A cysteine lay amid valine and leucine side chains at one end of the site, a largely helical surface on a DUF3077 domain-containing protein from Pseudomonas. The binder was a 63-residue minibinder built from two helices. Every structure, and every gain or loss in binding, came from computation and not from measurement.

Target sequence: MSRLENTPAPSAAQQAVTTGLSFQMSRDTGNALLAVKEGQPVSEALRLSSQLLDGVTCLLRQINDDTEGELQGLEILAIQMVLEVANSINVACVRGLERVGGEA

Starting binder, the first incumbent: DFIADADFFSFAFDLYRELADAARGSGDSEFKREVRRKLIRLLEILADINREFYDFAEKAKRQ

The two are predicted to dock like this:
Amino acid sequence: MSRLENTPAPSAAQQAVTTGLSFQMSRDTGNALLAVKEGQPVSEALRLSSQLLDGVTCLLRQINDDTEGELQGLEILAIQMVLEVANSINVACVRGLERVGGEA
Amino acid sequence: DFIADADFFSFAFDLYRELADAARGSGDSEFKREVRRKLIRLLEILADINREFYDFAEKAKRQ
């Protein structure tokens, strides 16, 4: 269909969007509590992922001497959850870019 | 490539989780302080990967 100058809708080839990606599975139901929403511009999603990592790094530097240098378990867990969000965003972006490139 | 960068990010995140779990299981304050230093290094690596990943996506768009 795209061979006869019957081109797809504008922007599909130039601007990748996220796929949907579920994560943070509930241990009670097995259902995902969180998801990356399909259809979001990859550049905006990666900006958010980058801001999350910058924020976490900044928080770790602030904590460095405030509590005599010891991280609490809940602080480590909270950072881990933010990293999982960032990782999920990155994966959803990869899949979106692969879809534009024709990868299975 | 792009997929390899995402795979490496996921690997580093898994390592973060393993170190975090080890620190939670320990009552040794000096060990926990050492793990925090390692976690900061891991975050710096993750940020570098993510920054290059973002730069790659921006170049591909040429906007």

## Trial 1

Phe9Val greatly reduced predicted binding, and the binder could not be placed reliably. In the first helix, Phe9 had rested against target Leu53, Ala86 and Asn87. Valine was probably too short to span that surface.

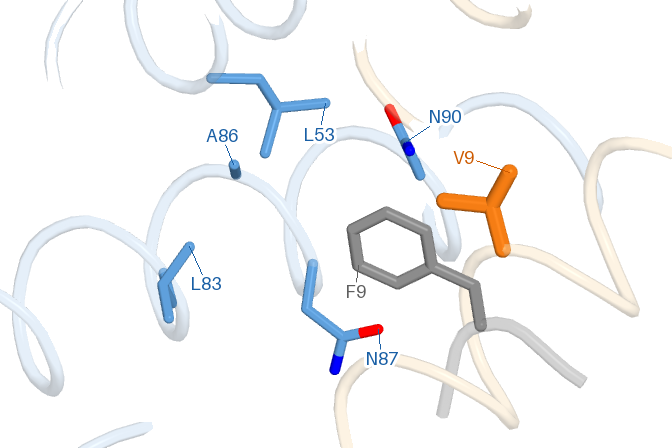
Phe9Val near target Leu53, Ala86 and Asn87, with the old side chain gray, the new one orange and target residues blue. Here and below, any dashes link polar atoms that lie close in one sampled model; the description keeps to bonds found in a majority of the models.

## Trial 2

With Leu46Ile/Ala57Trp, the modelled interaction got weaker and the pose became uncertain. In the second helix, Leu46 had met target Leu83, and Ala57 target Leu46. Tryptophan may have crowded the interface, but the edits were not separated.

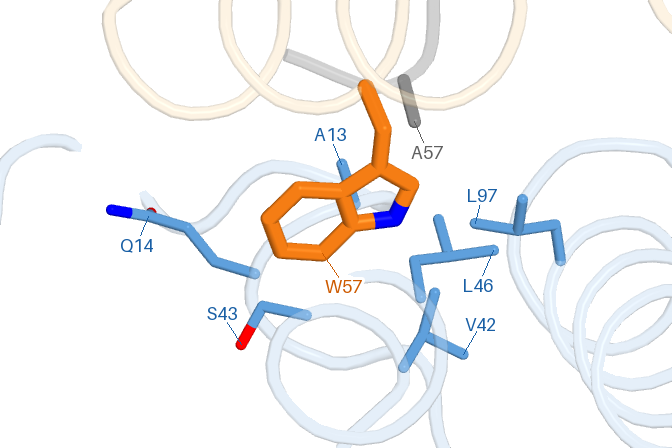
Ala57Trp beside target Val42, Ser43, Leu46 and Leu97.

## Trial 3

Ile3Gln/Ser29Tyr/Glu58Leu reduced predicted binding, leaving no dependable pose. Ile3, in the binder's opening loop, had only grazed target Val94 and Glu98, and the other two had no steady partners. These contacts did not explain the loss.

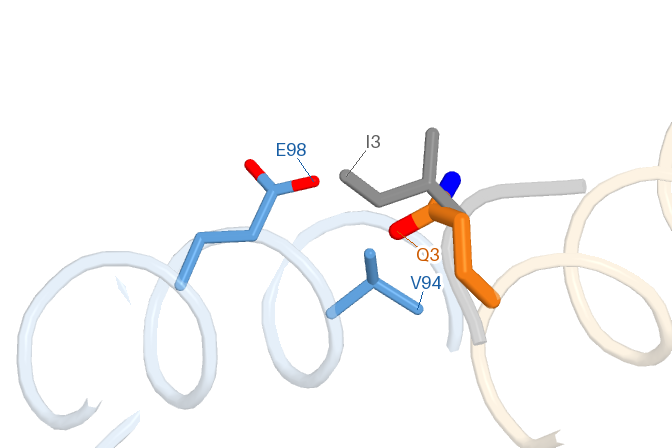
Ile3Gln near target Val94 and Glu98.

## Trial 4

Ala20Leu/Leu43Val improved predicted binding. In the first helix, Leu20 settled against target Ile76 and Gln80, which alanine had scarcely reached. In the second, Val43 kept target Val56 and Leu83, gave up Leu60 and Ile79, and gained Leu53. Lengthening one hydrophobic side chain while shortening another may have seated the helices better. Both edits entered the incumbent.

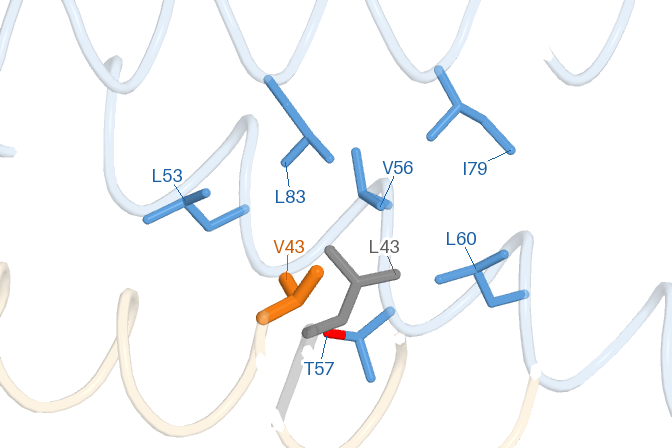
Leu43Val among target Leu53, Val56, Leu60, Ile79 and Leu83.

## Trial 5

Phe9Ser/Ile40Leu made the modelled interaction much weaker, with no trustworthy placement. Phe9 had covered target Asn87 and Asn90, while Ile40 had lain against target Leu60 and Arg61. Losing the ring was the likelier cause, given trial 1.

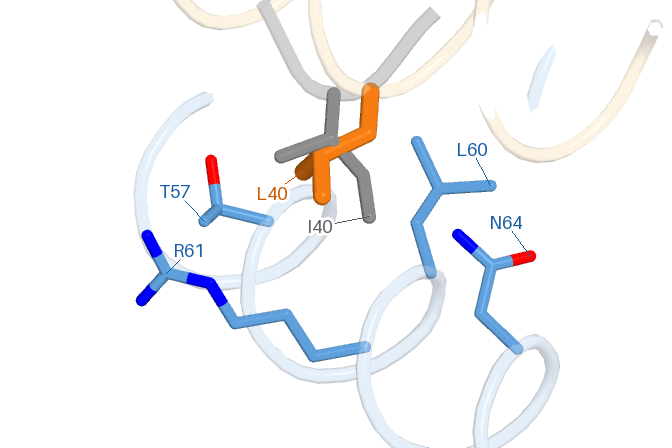
Ile40Leu beside target Thr57, Leu60 and Arg61.

## Trial 6

After Asp21Tyr/Arg36Glu, predicted binding fell sharply and the pose was unresolved. Asp21 had only brushed target Gln80. Arg36, in the second helix, had touched target Leu60, Ile63, Asn64 and Leu71 and hydrogen-bonded to the Gly69 backbone. Glutamate cannot donate such a bond and may have been repelled by this acidic loop.

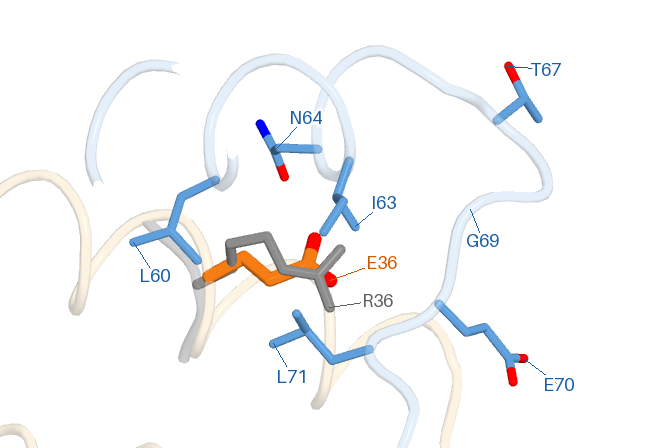
Arg36Glu near target Asn64, Gly69, Glu70 and Leu71.

## Trial 7

Leu39Tyr/Tyr54Arg greatly weakened the modelled interaction, and no reliable pose emerged. Leu39 had met target Leu60, and Tyr54 target Ser43 and Leu46. Either added bulk at 39 or a charge in place of the ring at 54 could have disrupted the second helix's packing.

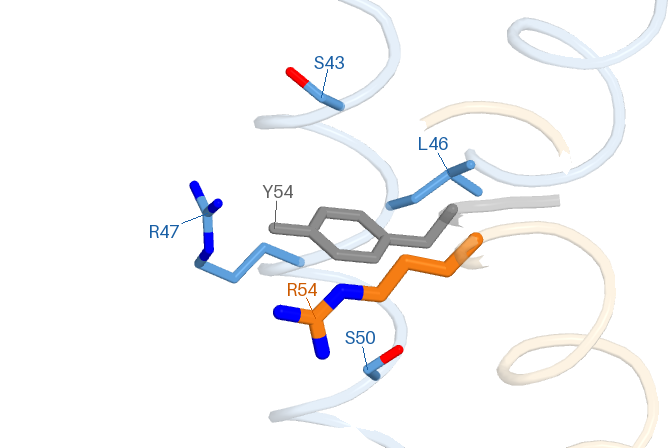
Tyr54Arg near target Ser43, Leu46 and Arg47.

## Trial 8

Arg17Phe/Arg24Glu/Arg36Gln left predicted binding essentially unchanged. Phe17 spread over target Ile76, Ile79, Gln80 and Leu83, where arginine had made little contact. Glu24 loosened from target Ile76, and Gln36 hydrogen-bonded to the backbone of target Gly69 and Leu71. Gains and losses may have cancelled, and the incumbent stayed.

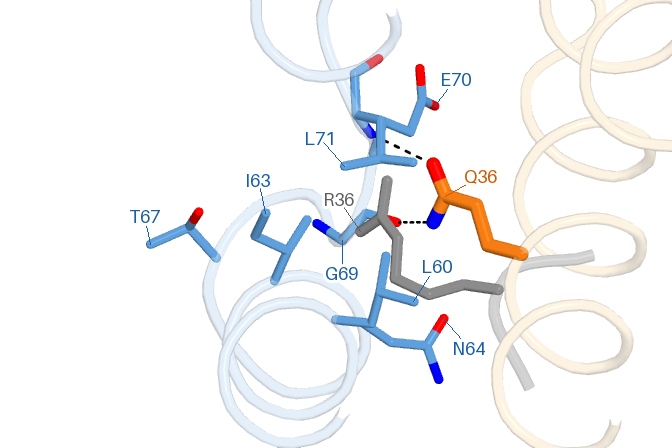
Arg36Gln beside target Gly69, Glu70 and Leu71.

## Trial 9

Arg36Gln alone greatly reduced predicted binding and left the pose in doubt. The shorter side chain presumably could not replace arginine's reach across target Leu60, Ile63 and Asn64. Its tolerance in trial 8 apparently depended on the accompanying edits.

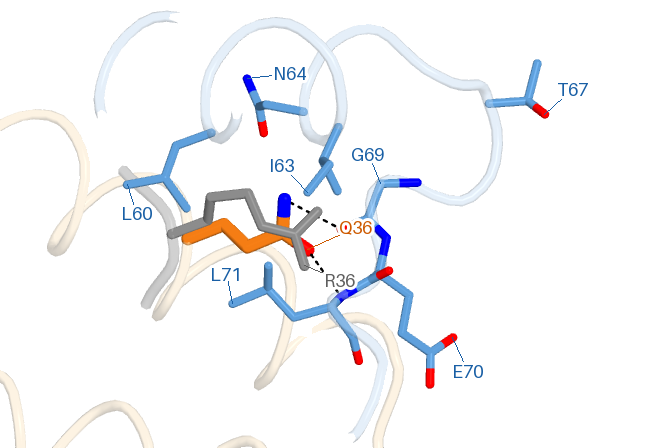
Arg36Gln near target Leu60, Ile63, Asn64 and Gly69.

## Trial 10

The modelled interaction got weaker with Arg24Glu. Both side chains lay against target Ile76, while elsewhere binder Ala47 lost target Leu53 and binder Leu46 gained it. The contacts offered no clear explanation, though the charge reversal may have mattered.

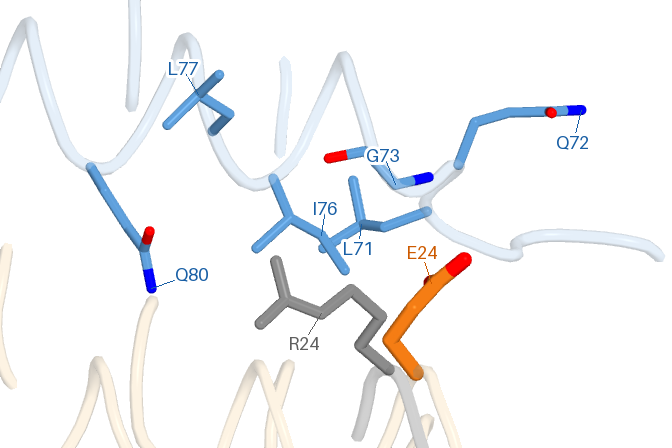
Arg24Glu beside target Ile76 and Gln80.

## Trial 11

Ala6Leu/Arg33Asn/Ala57Asn reduced predicted binding. Leu6 added target Asn90 to its Val94 contact, and Asn57 remained only lightly engaged. Asn33 traded arginine's salt bridge with target Glu68 for a hydrogen bond to that residue's backbone. The lost charge pair was one plausible cost.

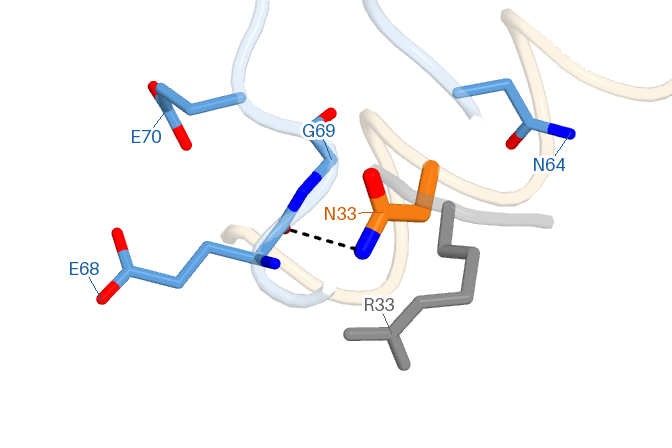
Arg33Asn near target Glu68 and Gly69.

## Trial 12

Arg36Gln/Ile40Leu/Asn50Thr strengthened the modelled interaction. Gln36 hydrogen-bonded to target Asn64 and the Leu71 backbone, and Leu40 added target Thr57 to Leu60 and Arg61. Thr50 kept asparagine's hydrogen bond to target Asn90, lost those to Leu46 and Ser49, and gained packing against Ser49 and Leu53.

All three were carried forward. Gln36 and Leu40 had each appeared in poorer designs, so the benefit may have come from the combination along the second helix.

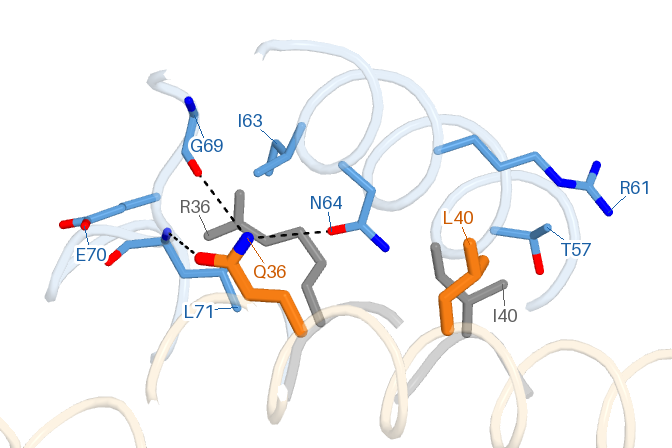
Arg36Gln and Ile40Leu beside target Thr57, Arg61, Asn64 and Leu71.

## Trial 13

Predicted binding held level with Ala57Ile. Isoleucine extended the contact from target Ser43 to Val42 and Leu97, but binder Glu58 lost its hydrogen bond to Ser43, and binder Phe13 lost target Leu83. These changes may have offset each other, and the edit was not kept.

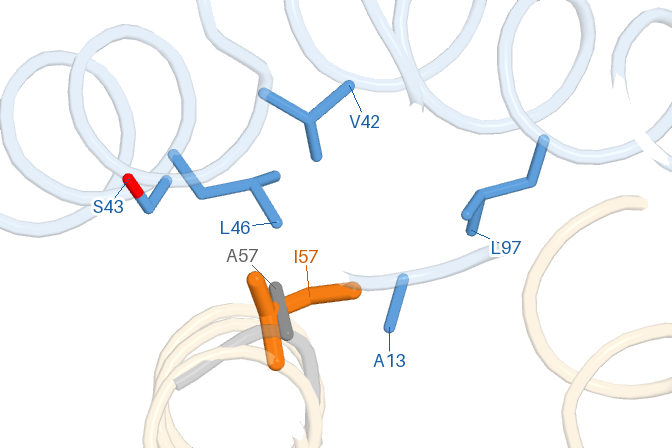
Ala57Ile among target Val42, Ser43 and Leu97.

## Trial 14

Tyr16Val improved predicted binding and joined the incumbent. Tyr16 had originally touched target Ile76, Ile79 and Gln80 too, but by now met only Leu83, a contact valine preserved. Shedding unneeded bulk from the first helix may have eased the fit, although the contacts showed no gain.

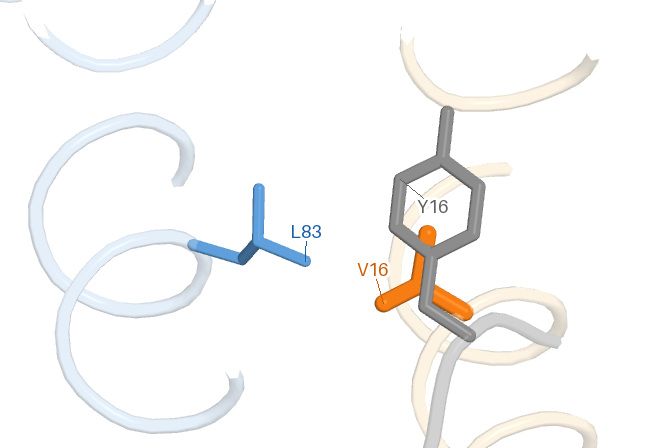
Tyr16Val beside target Leu83.

## Trial 15

Arg51Lys made no real difference to predicted binding and was not adopted. Arginine's salt bridge with target Asp54 disappeared, and lysine merely skimmed target Ser50. That charge pair apparently contributed little.

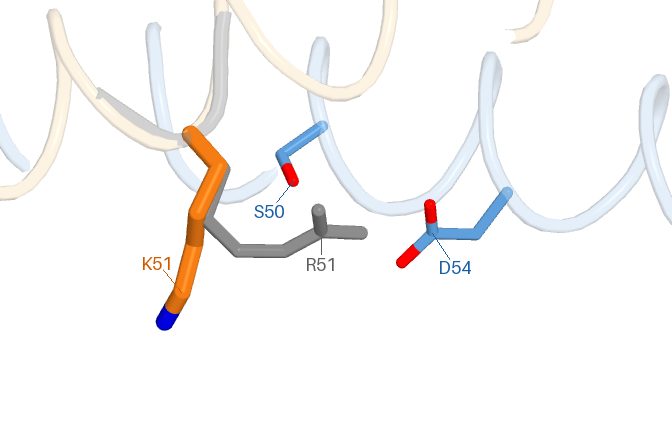
Arg51Lys near target Ser50 and Asp54.

## Trial 16

Under Phe2Val/Ser10Gln/Arg24Glu, the modelled interaction was about as strong as before. Position 2 had no steady partner, and position 10 stayed in slight contact with target Asn87 and Val91. Glu24 kept target Ile76 but lost the hydrogen bond to Gln80. The cost seen in trial 10 was absent or masked, and the incumbent stood.

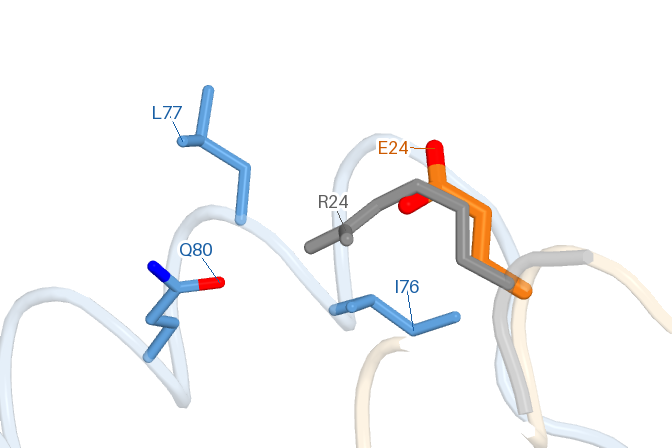
Arg24Glu near target Ile76, Leu77 and Gln80.

## Trial 17

Phe9Met/Leu20Lys/Thr50Val reduced predicted binding. Met9 touched target Asn87 in place of Asn90 and Val94. Lys20 exchanged packing against target Ile76 and Gln80 for a hydrogen bond to Gln80. Val50, lacking a hydroxyl, lost the bond to target Asn90, though it reached Leu46. Any of these could have contributed.

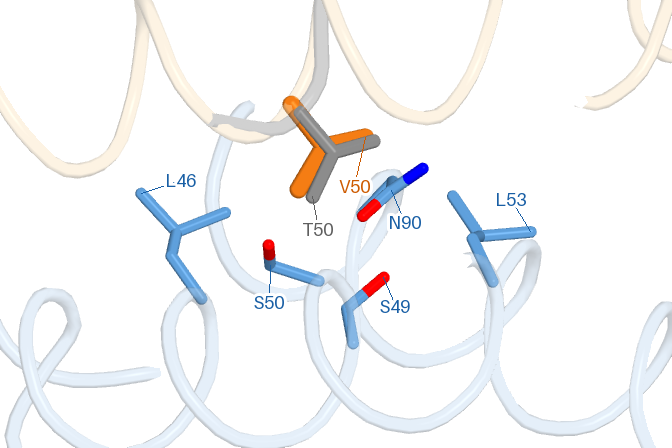
Thr50Val among target Leu46, Ser49, Ser50, Leu53 and Asn90.

## Trial 18

Leu40Val/Leu46His/Ala57Pro cut predicted binding severely, and the binder's position became uncertain. Leu40 had spanned target Thr57, Leu60 and Arg61, while binder Leu46 had grazed target Leu53 and Ala57 had met target Ser43. Valine offered less reach, histidine added polarity, and proline may have distorted the second helix.

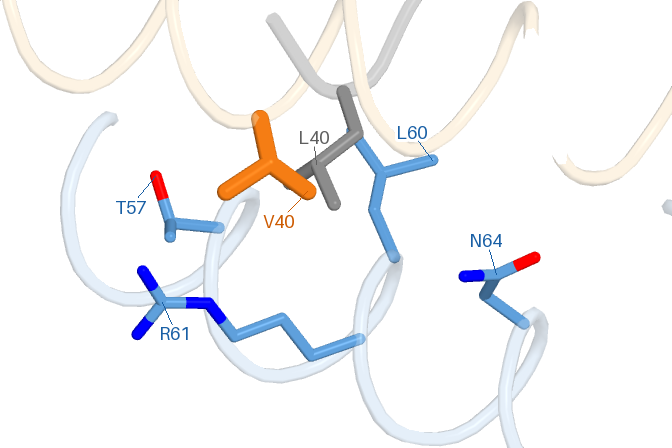
Leu40Val near target Thr57, Leu60 and Arg61.

## Trial 19

Phe53Val left the modelled interaction roughly unchanged and was not retained. Valine kept target Leu46 but lost Cys93, Val94 and Leu97. Binder Phe56 picked up Leu97, perhaps compensating for the missing ring.

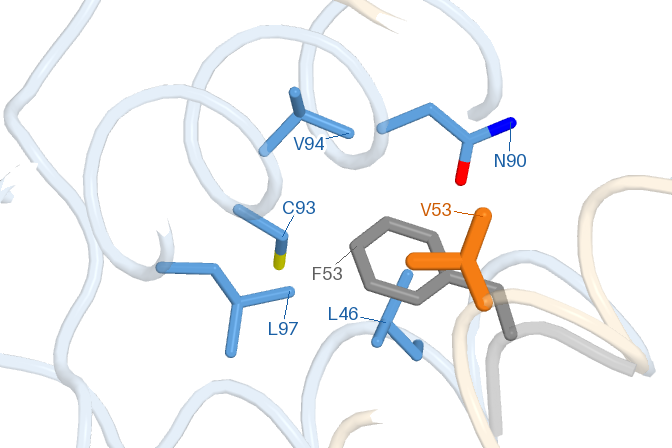
Phe53Val beside target Leu46, Cys93, Val94 and Leu97.

## The final design

The best design overall came from trial 14 and carried Tyr16Val/Ala20Leu/Arg36Gln/Ile40Leu/Leu43Val/Asn50Thr. Its predicted binding was much improved over the start, and its interface was modelled with confidence.

Final sequence: DFIADADFFSFAFDLVRELLDAARGSGDSEFKREVQRKLLRLVEILADITREFYDFAEKAKRQ

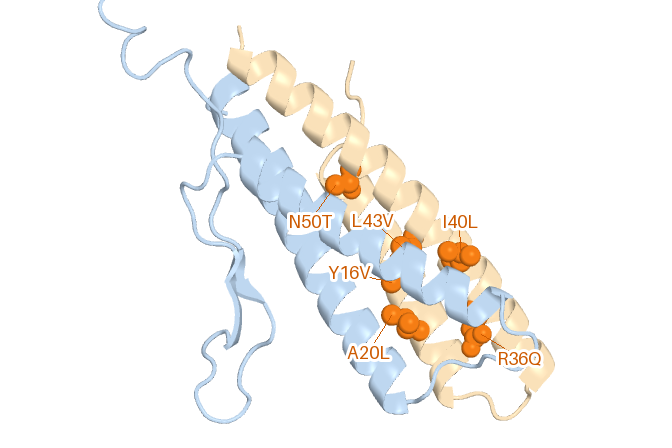
The final complex, with the target pale blue, the binder pale orange and side chains that differ from the start as orange spheres.

## What the target wants

The predictions favored a hydrophobic face with side chains sized to their positions. On the binder's first helix, that meant Phe9 against target Asn90 and Val94, Phe13 and a compact Val16 against target Leu83, and Leu20 against target Ile76. On the second, Leu39, Leu40 and Val43 gathered around target Leu60, Tyr54 covered target Leu46, and Thr50 combined packing with a hydrogen bond to target Asn90.

At the target's acidic loop, the models favored hydrogen-bond donors at binder positions 33 and 36, with Gln36 tolerated only alongside other edits. Positions 51 and 53 accepted smaller residues, and 57 accepted isoleucine, without predicted gain.

The clearest changes to avoid were shrinking Phe9 and making Arg36Gln alone. Arg24Glu alone also reduced predicted binding. Glutamate at 36, lysine at 20, tyrosine at 39, arginine at 54, and tryptophan or proline at 57 appeared only in poorer combinations, so the evidence against each was less direct.